Mutating an antibody Fv against an archaeal TusA family sulfurtransferase

The binder covered a patch of this archaeal TusA family protein made of a helix, neighbouring strands and the loops around them. All structures and binding outcomes here were computed, not measured.

Target: MLRPIGEEDDGCVEKSPQRHAIMGGATKPAPTHRLNVLGFHCPVPVMKTKEALLGLNKGDVLEVLADDPETRFDMPMVLGRTHHRLLEMQEEHGELRFLIEVDP

Starting Fv: VH: EVQLVESGGGVVQPGRSLRLSCAASGFIIGNVIMHWVRQAPGKGPEWVAVIMRSFPTTHSADSVKGRFTISRDNSFNTLYLQMNSLGPEDTAVYYCAREQIPPGGGRGYLSLLFWGQGTLVTVSS VL: QSVLTQPPSVSGAPGQRVTISCTGSSSNIGTSSTVHWYQQLPGRAPKLLIFDNDGRPSGVPDRFSGSKSGTSASLAITGLQTEDEAYYYCQSFDFRGVEVVFGGGTKVTVL

Computed backbone of the complex, before any changes:
């Protein structure tokens, strides 16, 4: 029997203290929001990301932290069906970091 | 102790189907991420498909999408590749491979540490 | 055509150093830490040689080393030995195509 998903809350979206900076030069924008889905397994990381993106505004930048290795395939695939843009995917020591621009 | 043994290759005519098997031992196949990779004669490897641990989600290369299906049967500890509508471009040695998945989120994701010996598929009229 | 570009061949005398380049793009090698290297002897399956740019699996000698910078990666073989004569392939993940991608391979010849 599967346990109910979602009420232990490492997945809350937190507003980043850093503002989206307008910078001269071609640097990536700073995240405006952060979603922590470390410790969650498929499909929860992509589901919580989709849910978070619905609550954000055009031009916001969501940083998503995950450690389920399946997310490296699932996140680009899910985002490719949306108007959101995956700006960056980094992997270090089993942690994945996604930087997502909302509806550019 | 980890072993992967592919079988099911052979000579088939264009348009036919073939199912490859990969018998795994030394680990539980449902607990790891498994791939099929093929290598045409004289060419480098080409990734074919992956099956994830959870919700047995799968992803395939564009070159085989809609024609090939990766699957597994955990009770027989076996990985499969169903290949439909085969053409000459599918002629290759087919390998199953297991990702190196270190505990605790370490290094080596997408690295293919364990490979079988391969099974040859030849599509010829 | 391979997504990752490698030279078709390199050669060196025993004891020398050779390097093999692997050039990709911002959607694959230009992301973080997913370049792996494989050695393939004739008639054999590929063997993992380097993972995550510079990690060595157990049993791989330290004369094999890897590095990554920007959209390119490099494999170095020092103290070249006759048994190093093989094909070498780089691997990355392309997040735009959502595929594991390989280089076309480099034949190392020991003179």

Numbering runs sequentially along each chain. Binder residues are marked VH or VL, and each mutant was made from the best design so far, called the template.

1. The binder was changed by V to P at VH position 50 (CDR-H2) and G to R at VH position 108 (CDR-H3). Predicted binding improved, and this mutant became the template. Proline kept valine's contact with target F73, while arginine reached target P69, where glycine had made no steady contact. VH I33 also gained packing against target E70, though VH Y109 left P69 and R72. Neither mutation can be credited alone.

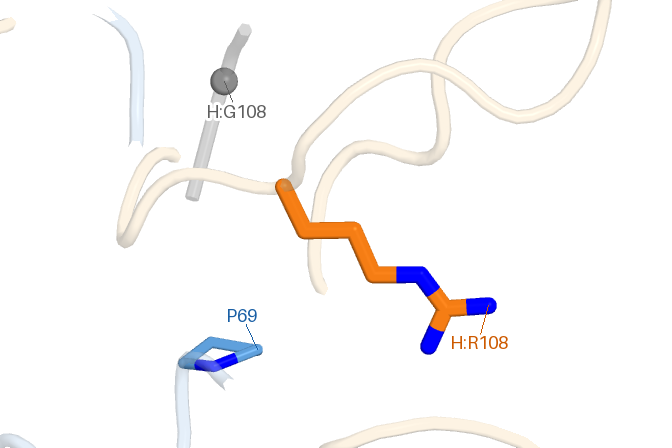
G to R at VH 108 beside target P69, with the old binder laid onto the new pose (old side chain gray, new orange, target blue). These views use one predicted model apiece and draw its polar contacts as dashes; the text counts only contacts that most of the models share.

2. With R to H at VH position 107 (CDR-H3), predicted binding stayed put, and the template was kept. Arginine had formed salt bridges with target D67 and E95. Histidine lost them but lay against target H93, G94 and E95, suggesting that the charge pairing was dispensable here.

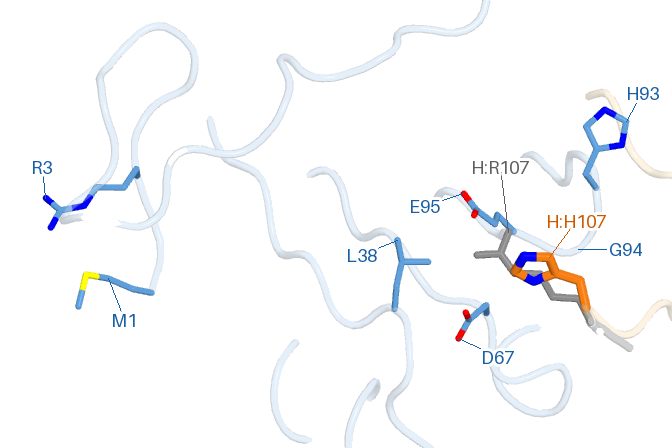
R to H at VH 107, with target D67, H93, G94 and E95.

3. Once T to A was made at VL position 34 (CDR-L1), the binder was predicted to grip more tightly, and the mutation was carried forward. Threonine had packed against target E91 and hydrogen-bonded to it through its backbone, whereas alanine only grazed it. VL T31 gained a bond to the target's M89 backbone, while VL S32 and S33 lost theirs to M89 and E91. These contacts do not readily explain the gain.

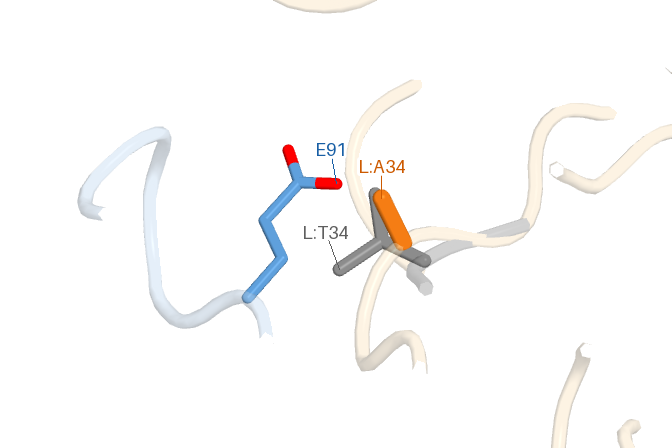
T to A at VL 34, beside target E91.

4. Following I to Y at VH position 101, R to H at VH position 107 (both CDR-H3) and S to P at VL position 33 (CDR-L1), modelled binding was weaker. The template stood. VH 101 made no steady contact either way, the histidine traded arginine's salt bridges for packing on target P69, and the proline met target M89. VH Y109 and VL D52 both let go of target H93. The cost cannot be pinned on one mutation.

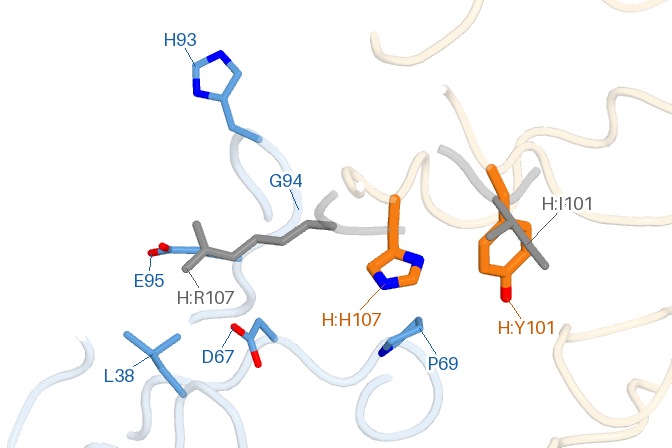
R to H at VH 107 and I to Y at VH 101, with target D67, P69, H93 and E95.

5. The binder was changed by S to D at VL position 32 (CDR-L1). A large predicted impairment followed, with no reliable pose, and the mutant was dropped. Serine had just brushed target E91, so aspartate may have brought two negative charges together.

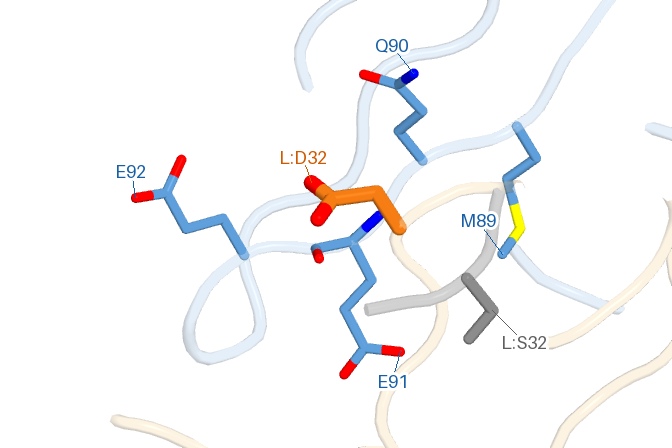
S to D at VL 32 near target M89 to E92, with the mutant laid onto the template's pose.

6. With T to R at VH position 57 (CDR-H2) and V to F at VL position 100 (CDR-L3), predicted binding fell sharply, so the template stayed. The complex could not be modelled with confidence. Threonine had rested on target M77 and valine at the edge of target F73, and either larger replacement may have crowded this hydrophobic helix face.

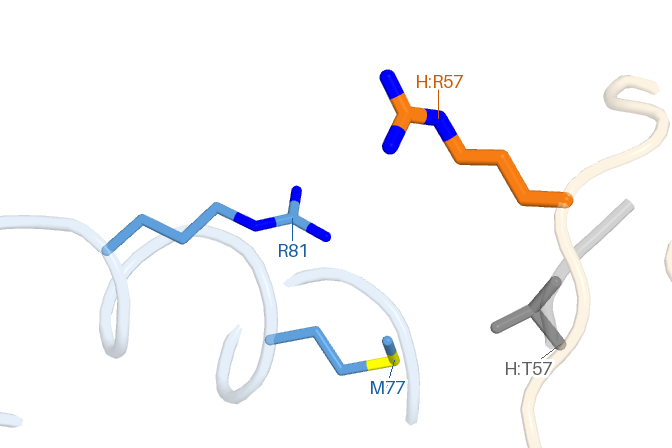
T to R at VH 57, with target M77 and R81.

7. Once F to M was made at VL position 93 (CDR-L3), the expected grip was far looser, and the mutant was set aside. Phenylalanine had contacted target R72, F73 and M89, bridging helix and strand. No dependable pose emerged with methionine, which suggests that a flexible hydrophobic chain could not replace the flat ring.

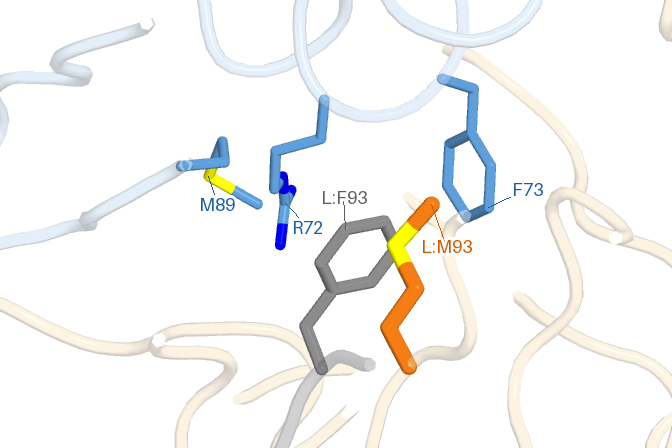
F to M at VL 93, with target R72, F73 and M89.

8. Following R to S at VH position 53 (CDR-H2) and L to Y at VH position 110 (CDR-H3), the binder was predicted to bind much more weakly, and its placement was uncertain. The template was retained. Arginine had paired with target D68 and E70, and leucine had nestled against target R72 and F73. Lost salt bridges, an oversized ring or both could be responsible.

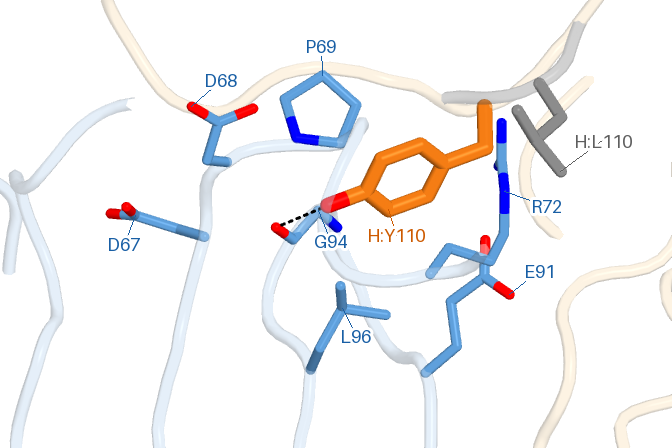
L to Y at VH 110, with target residues including P69, R72 and E91.

9. The binder was changed by I to L at VH position 33 (CDR-H1), D to G at VL position 52 (CDR-L2) and F to L at VL position 93 (CDR-L3). Predicted binding suffered greatly, no trustworthy pose was found, and none was kept. Isoleucine had covered target P69 and E70, and aspartate had hydrogen-bonded to target H93. Losing the VL 93 ring is a plausible cause, given mutant 7, but was not isolated here.

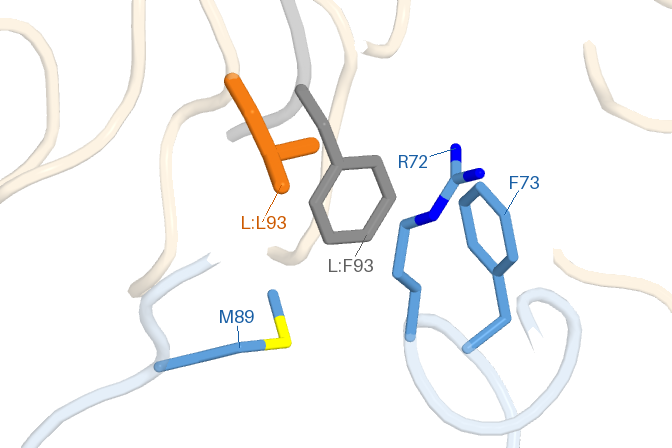
F to L at VL 93, with target R72, F73 and M89.

10. With R to W at VH position 107 (CDR-H3), computed binding went down steeply, and arginine stayed. Tryptophan touched target D67, P69, R72, G94 and L96 and hydrogen-bonded to E91. However, the salt bridges disappeared and VH Y109 lost target H93 and G94. Since histidine alone had been tolerated, bulk disturbing the loop is a likelier explanation than lost charge.

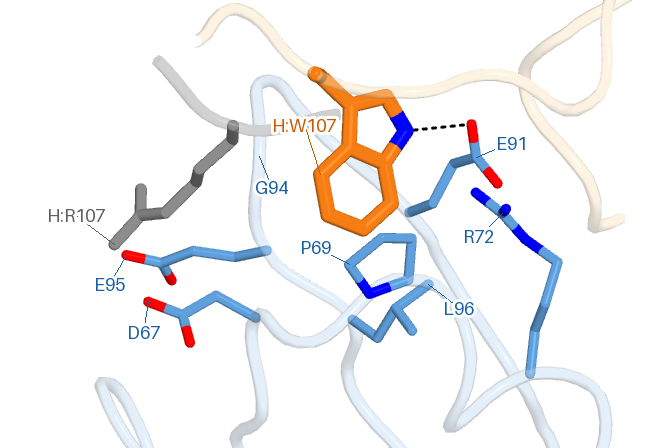
R to W at VH 107, with target D67, P69, R72, E91, G94 and L96.

11. Once T to Y was made at VL position 31 (CDR-L1), the predicted hold was far weaker, with no credible pose, and the template was unchanged. Threonine had hydrogen-bonded to the backbone of target M89. A large ring may not fit so close to the strand.

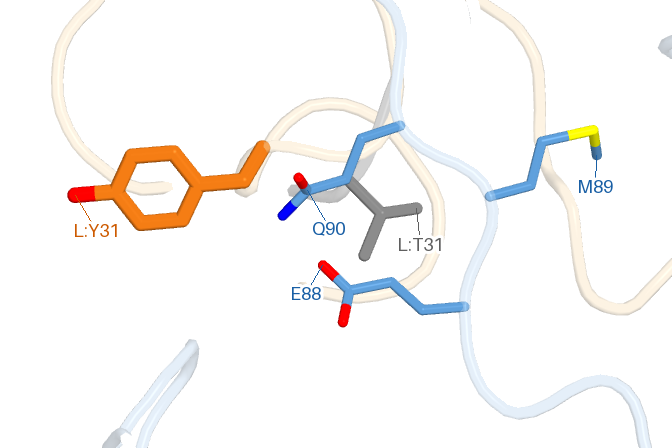
T to Y at VL 31, beside target E88, M89 and Q90.

12. Following R to N at VL position 96 and V to A at VL position 100 (both CDR-L3), modelled binding was much weaker and the pose unresolved. Both were discarded. Arginine had bonded to the backbone of target L87, and valine had bordered target F73. The shorter side chains may have fallen short of these partners.

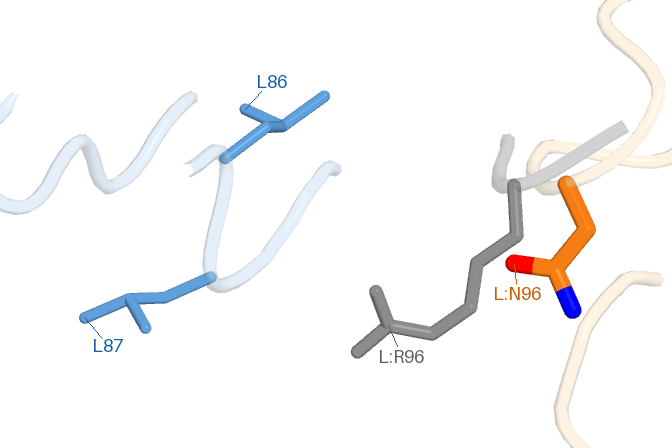
R to N at VL 96, with target L86 and L87.

13. The binder was changed by Y to Q at VH position 109 (CDR-H3) and D to E at VL position 52 (CDR-L2). The prediction was a large loss of binding, so the template remained. Tyrosine had lain on target H93 and G94, whereas glutamine moved to target E91 and bonded to its backbone. Glutamate lost aspartate's bond to H93. Together, the mutations apparently released this target loop.

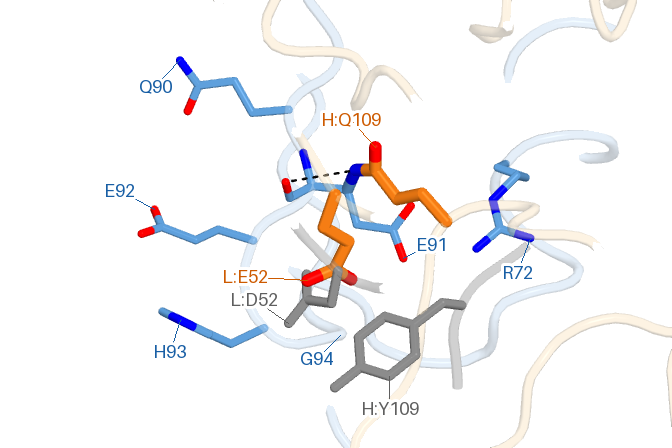
Y to Q at VH 109 and D to E at VL 52, with target E91, H93 and G94.

14. With S to D at VH position 54 (CDR-H2) and S to H at VL position 33 (CDR-L1), predicted binding dropped far, leaving no convincing pose. Neither was adopted. The VH serine had skimmed target C42 and E70, and the VL serine target E91. Aspartate may have been repelled by E70, or histidine may have lacked room.

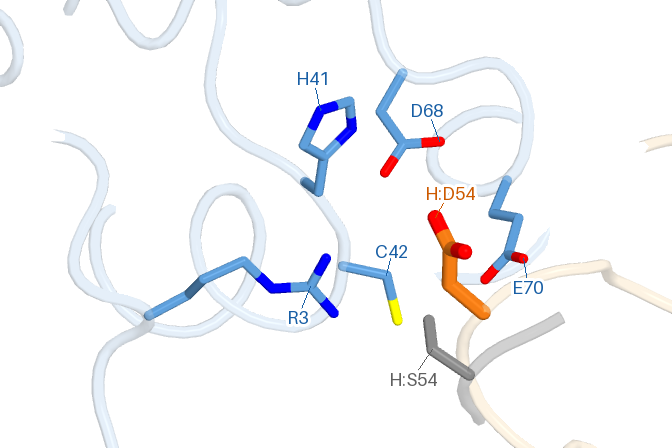
S to D at VH 54, with target H41, C42, D68 and E70.

15. Once R to Y at VH position 108, L to E at VH position 110 (both CDR-H3) and F to E at VL position 95 (CDR-L3) were made, the expected grip was far looser and the pose doubtful. The template was kept. The original residues had packed against target P69, R72 and F73, and L86 through M89, respectively. Replacing hydrophobic packing with negative charges beside an acid-rich surface probably contributed.

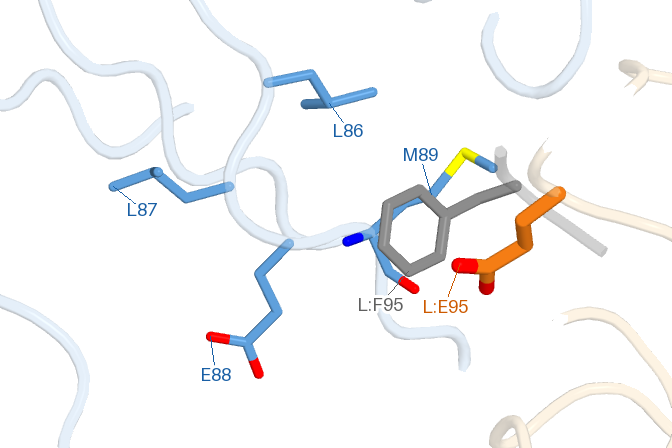
F to E at VL 95, along target L86 to M89.

16. Following N to S at VH position 31 (CDR-H1), T to G at VL position 31 and S to G at VL position 32 (both CDR-L1), the binder was predicted to bind more strongly and became the template. VH 31 made no steady contact before or after. VL G31 and S33 now bonded backbone to backbone with target M89, as did VL G32 with E91, although VH R53 lost its salt bridge to target D68. Glycines may have let the loop settle along the strand, but no mutation was tested alone.

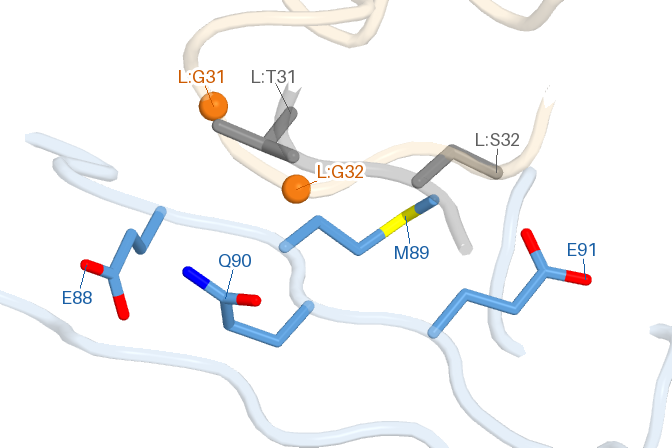
T to G at VL 31 and S to G at VL 32, along target E88 to E91.

17. The binder was changed by S to P at VL position 33 (CDR-L1). Predicted binding was enhanced, and the proline was kept. It replaced serine's backbone bond to target M89 with packing against that residue. VH R53 regained target D68, and VL V100 packed against target F73. Proline may have steadied the glycine-rich loop; in mutant 4 it had come with other mutations and without those glycines.

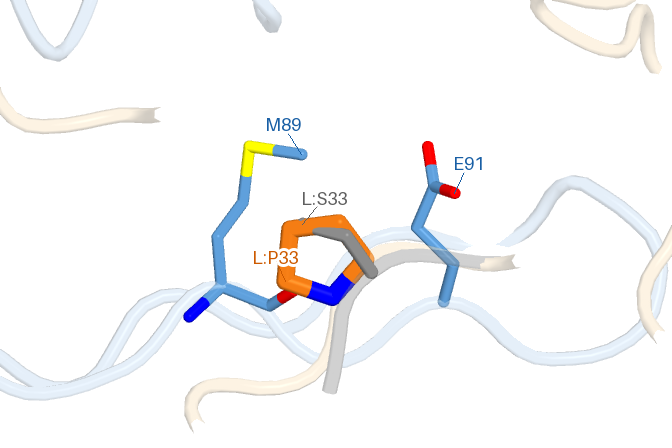
S to P at VL 33, with target M89 and E91.

Mutant 17 was the best design overall, with a confidently modelled interface and far better predicted binding than the start. It carried S31, P50 and R108 in VH, and G31, G32, P33 and A34 in VL.

Final Fv: VH: EVQLVESGGGVVQPGRSLRLSCAASGFIIGSVIMHWVRQAPGKGPEWVAPIMRSFPTTHSADSVKGRFTISRDNSFNTLYLQMNSLGPEDTAVYYCAREQIPPGGGRRYLSLLFWGQGTLVTVSS VL: QSVLTQPPSVSGAPGQRVTISCTGSSSNIGGGPAVHWYQQLPGRAPKLLIFDNDGRPSGVPDRFSGSKSGTSASLAITGLQTEDEAYYYCQSFDFRGVEVVFGGGTKVTVL

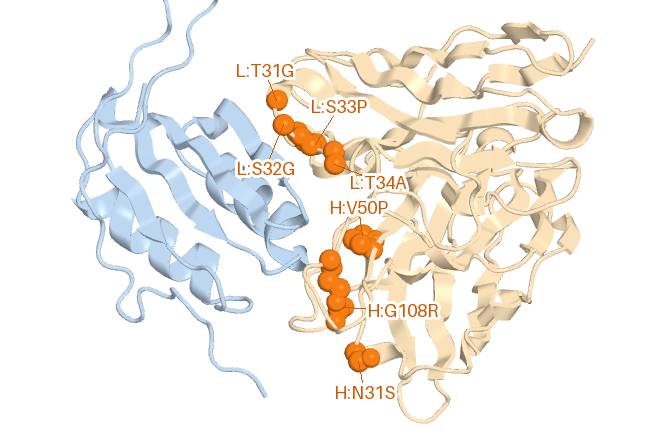
The final complex, with the target pale blue, the binder pale orange and side chains that differ from the start as orange spheres.

The predictions favor hydrophobic cover for target F73 and its helix, supplied by VH W47, P50, M52 and L110 and VL F93, V98 and V100. The aromatic ring at VL 93 has the clearest support. Along the target strand, they favor VL F95 over L86 to M89 and a compact CDR-L1, with glycines bonding to the M89 and E91 backbone, followed by proline and alanine.

Around this core, the favored design placed VH R53 at target D68 and E70, and VH R107 at D67, though histidine was tolerated there. VH Y109 and VL D52 held the target's H93 loop. The predictions argue against bulky rings at VH 107 or VL 31, an acid at VL 32 and, less certainly because those mutations came in groups, new acids at VH 54, VH 110 or VL 95.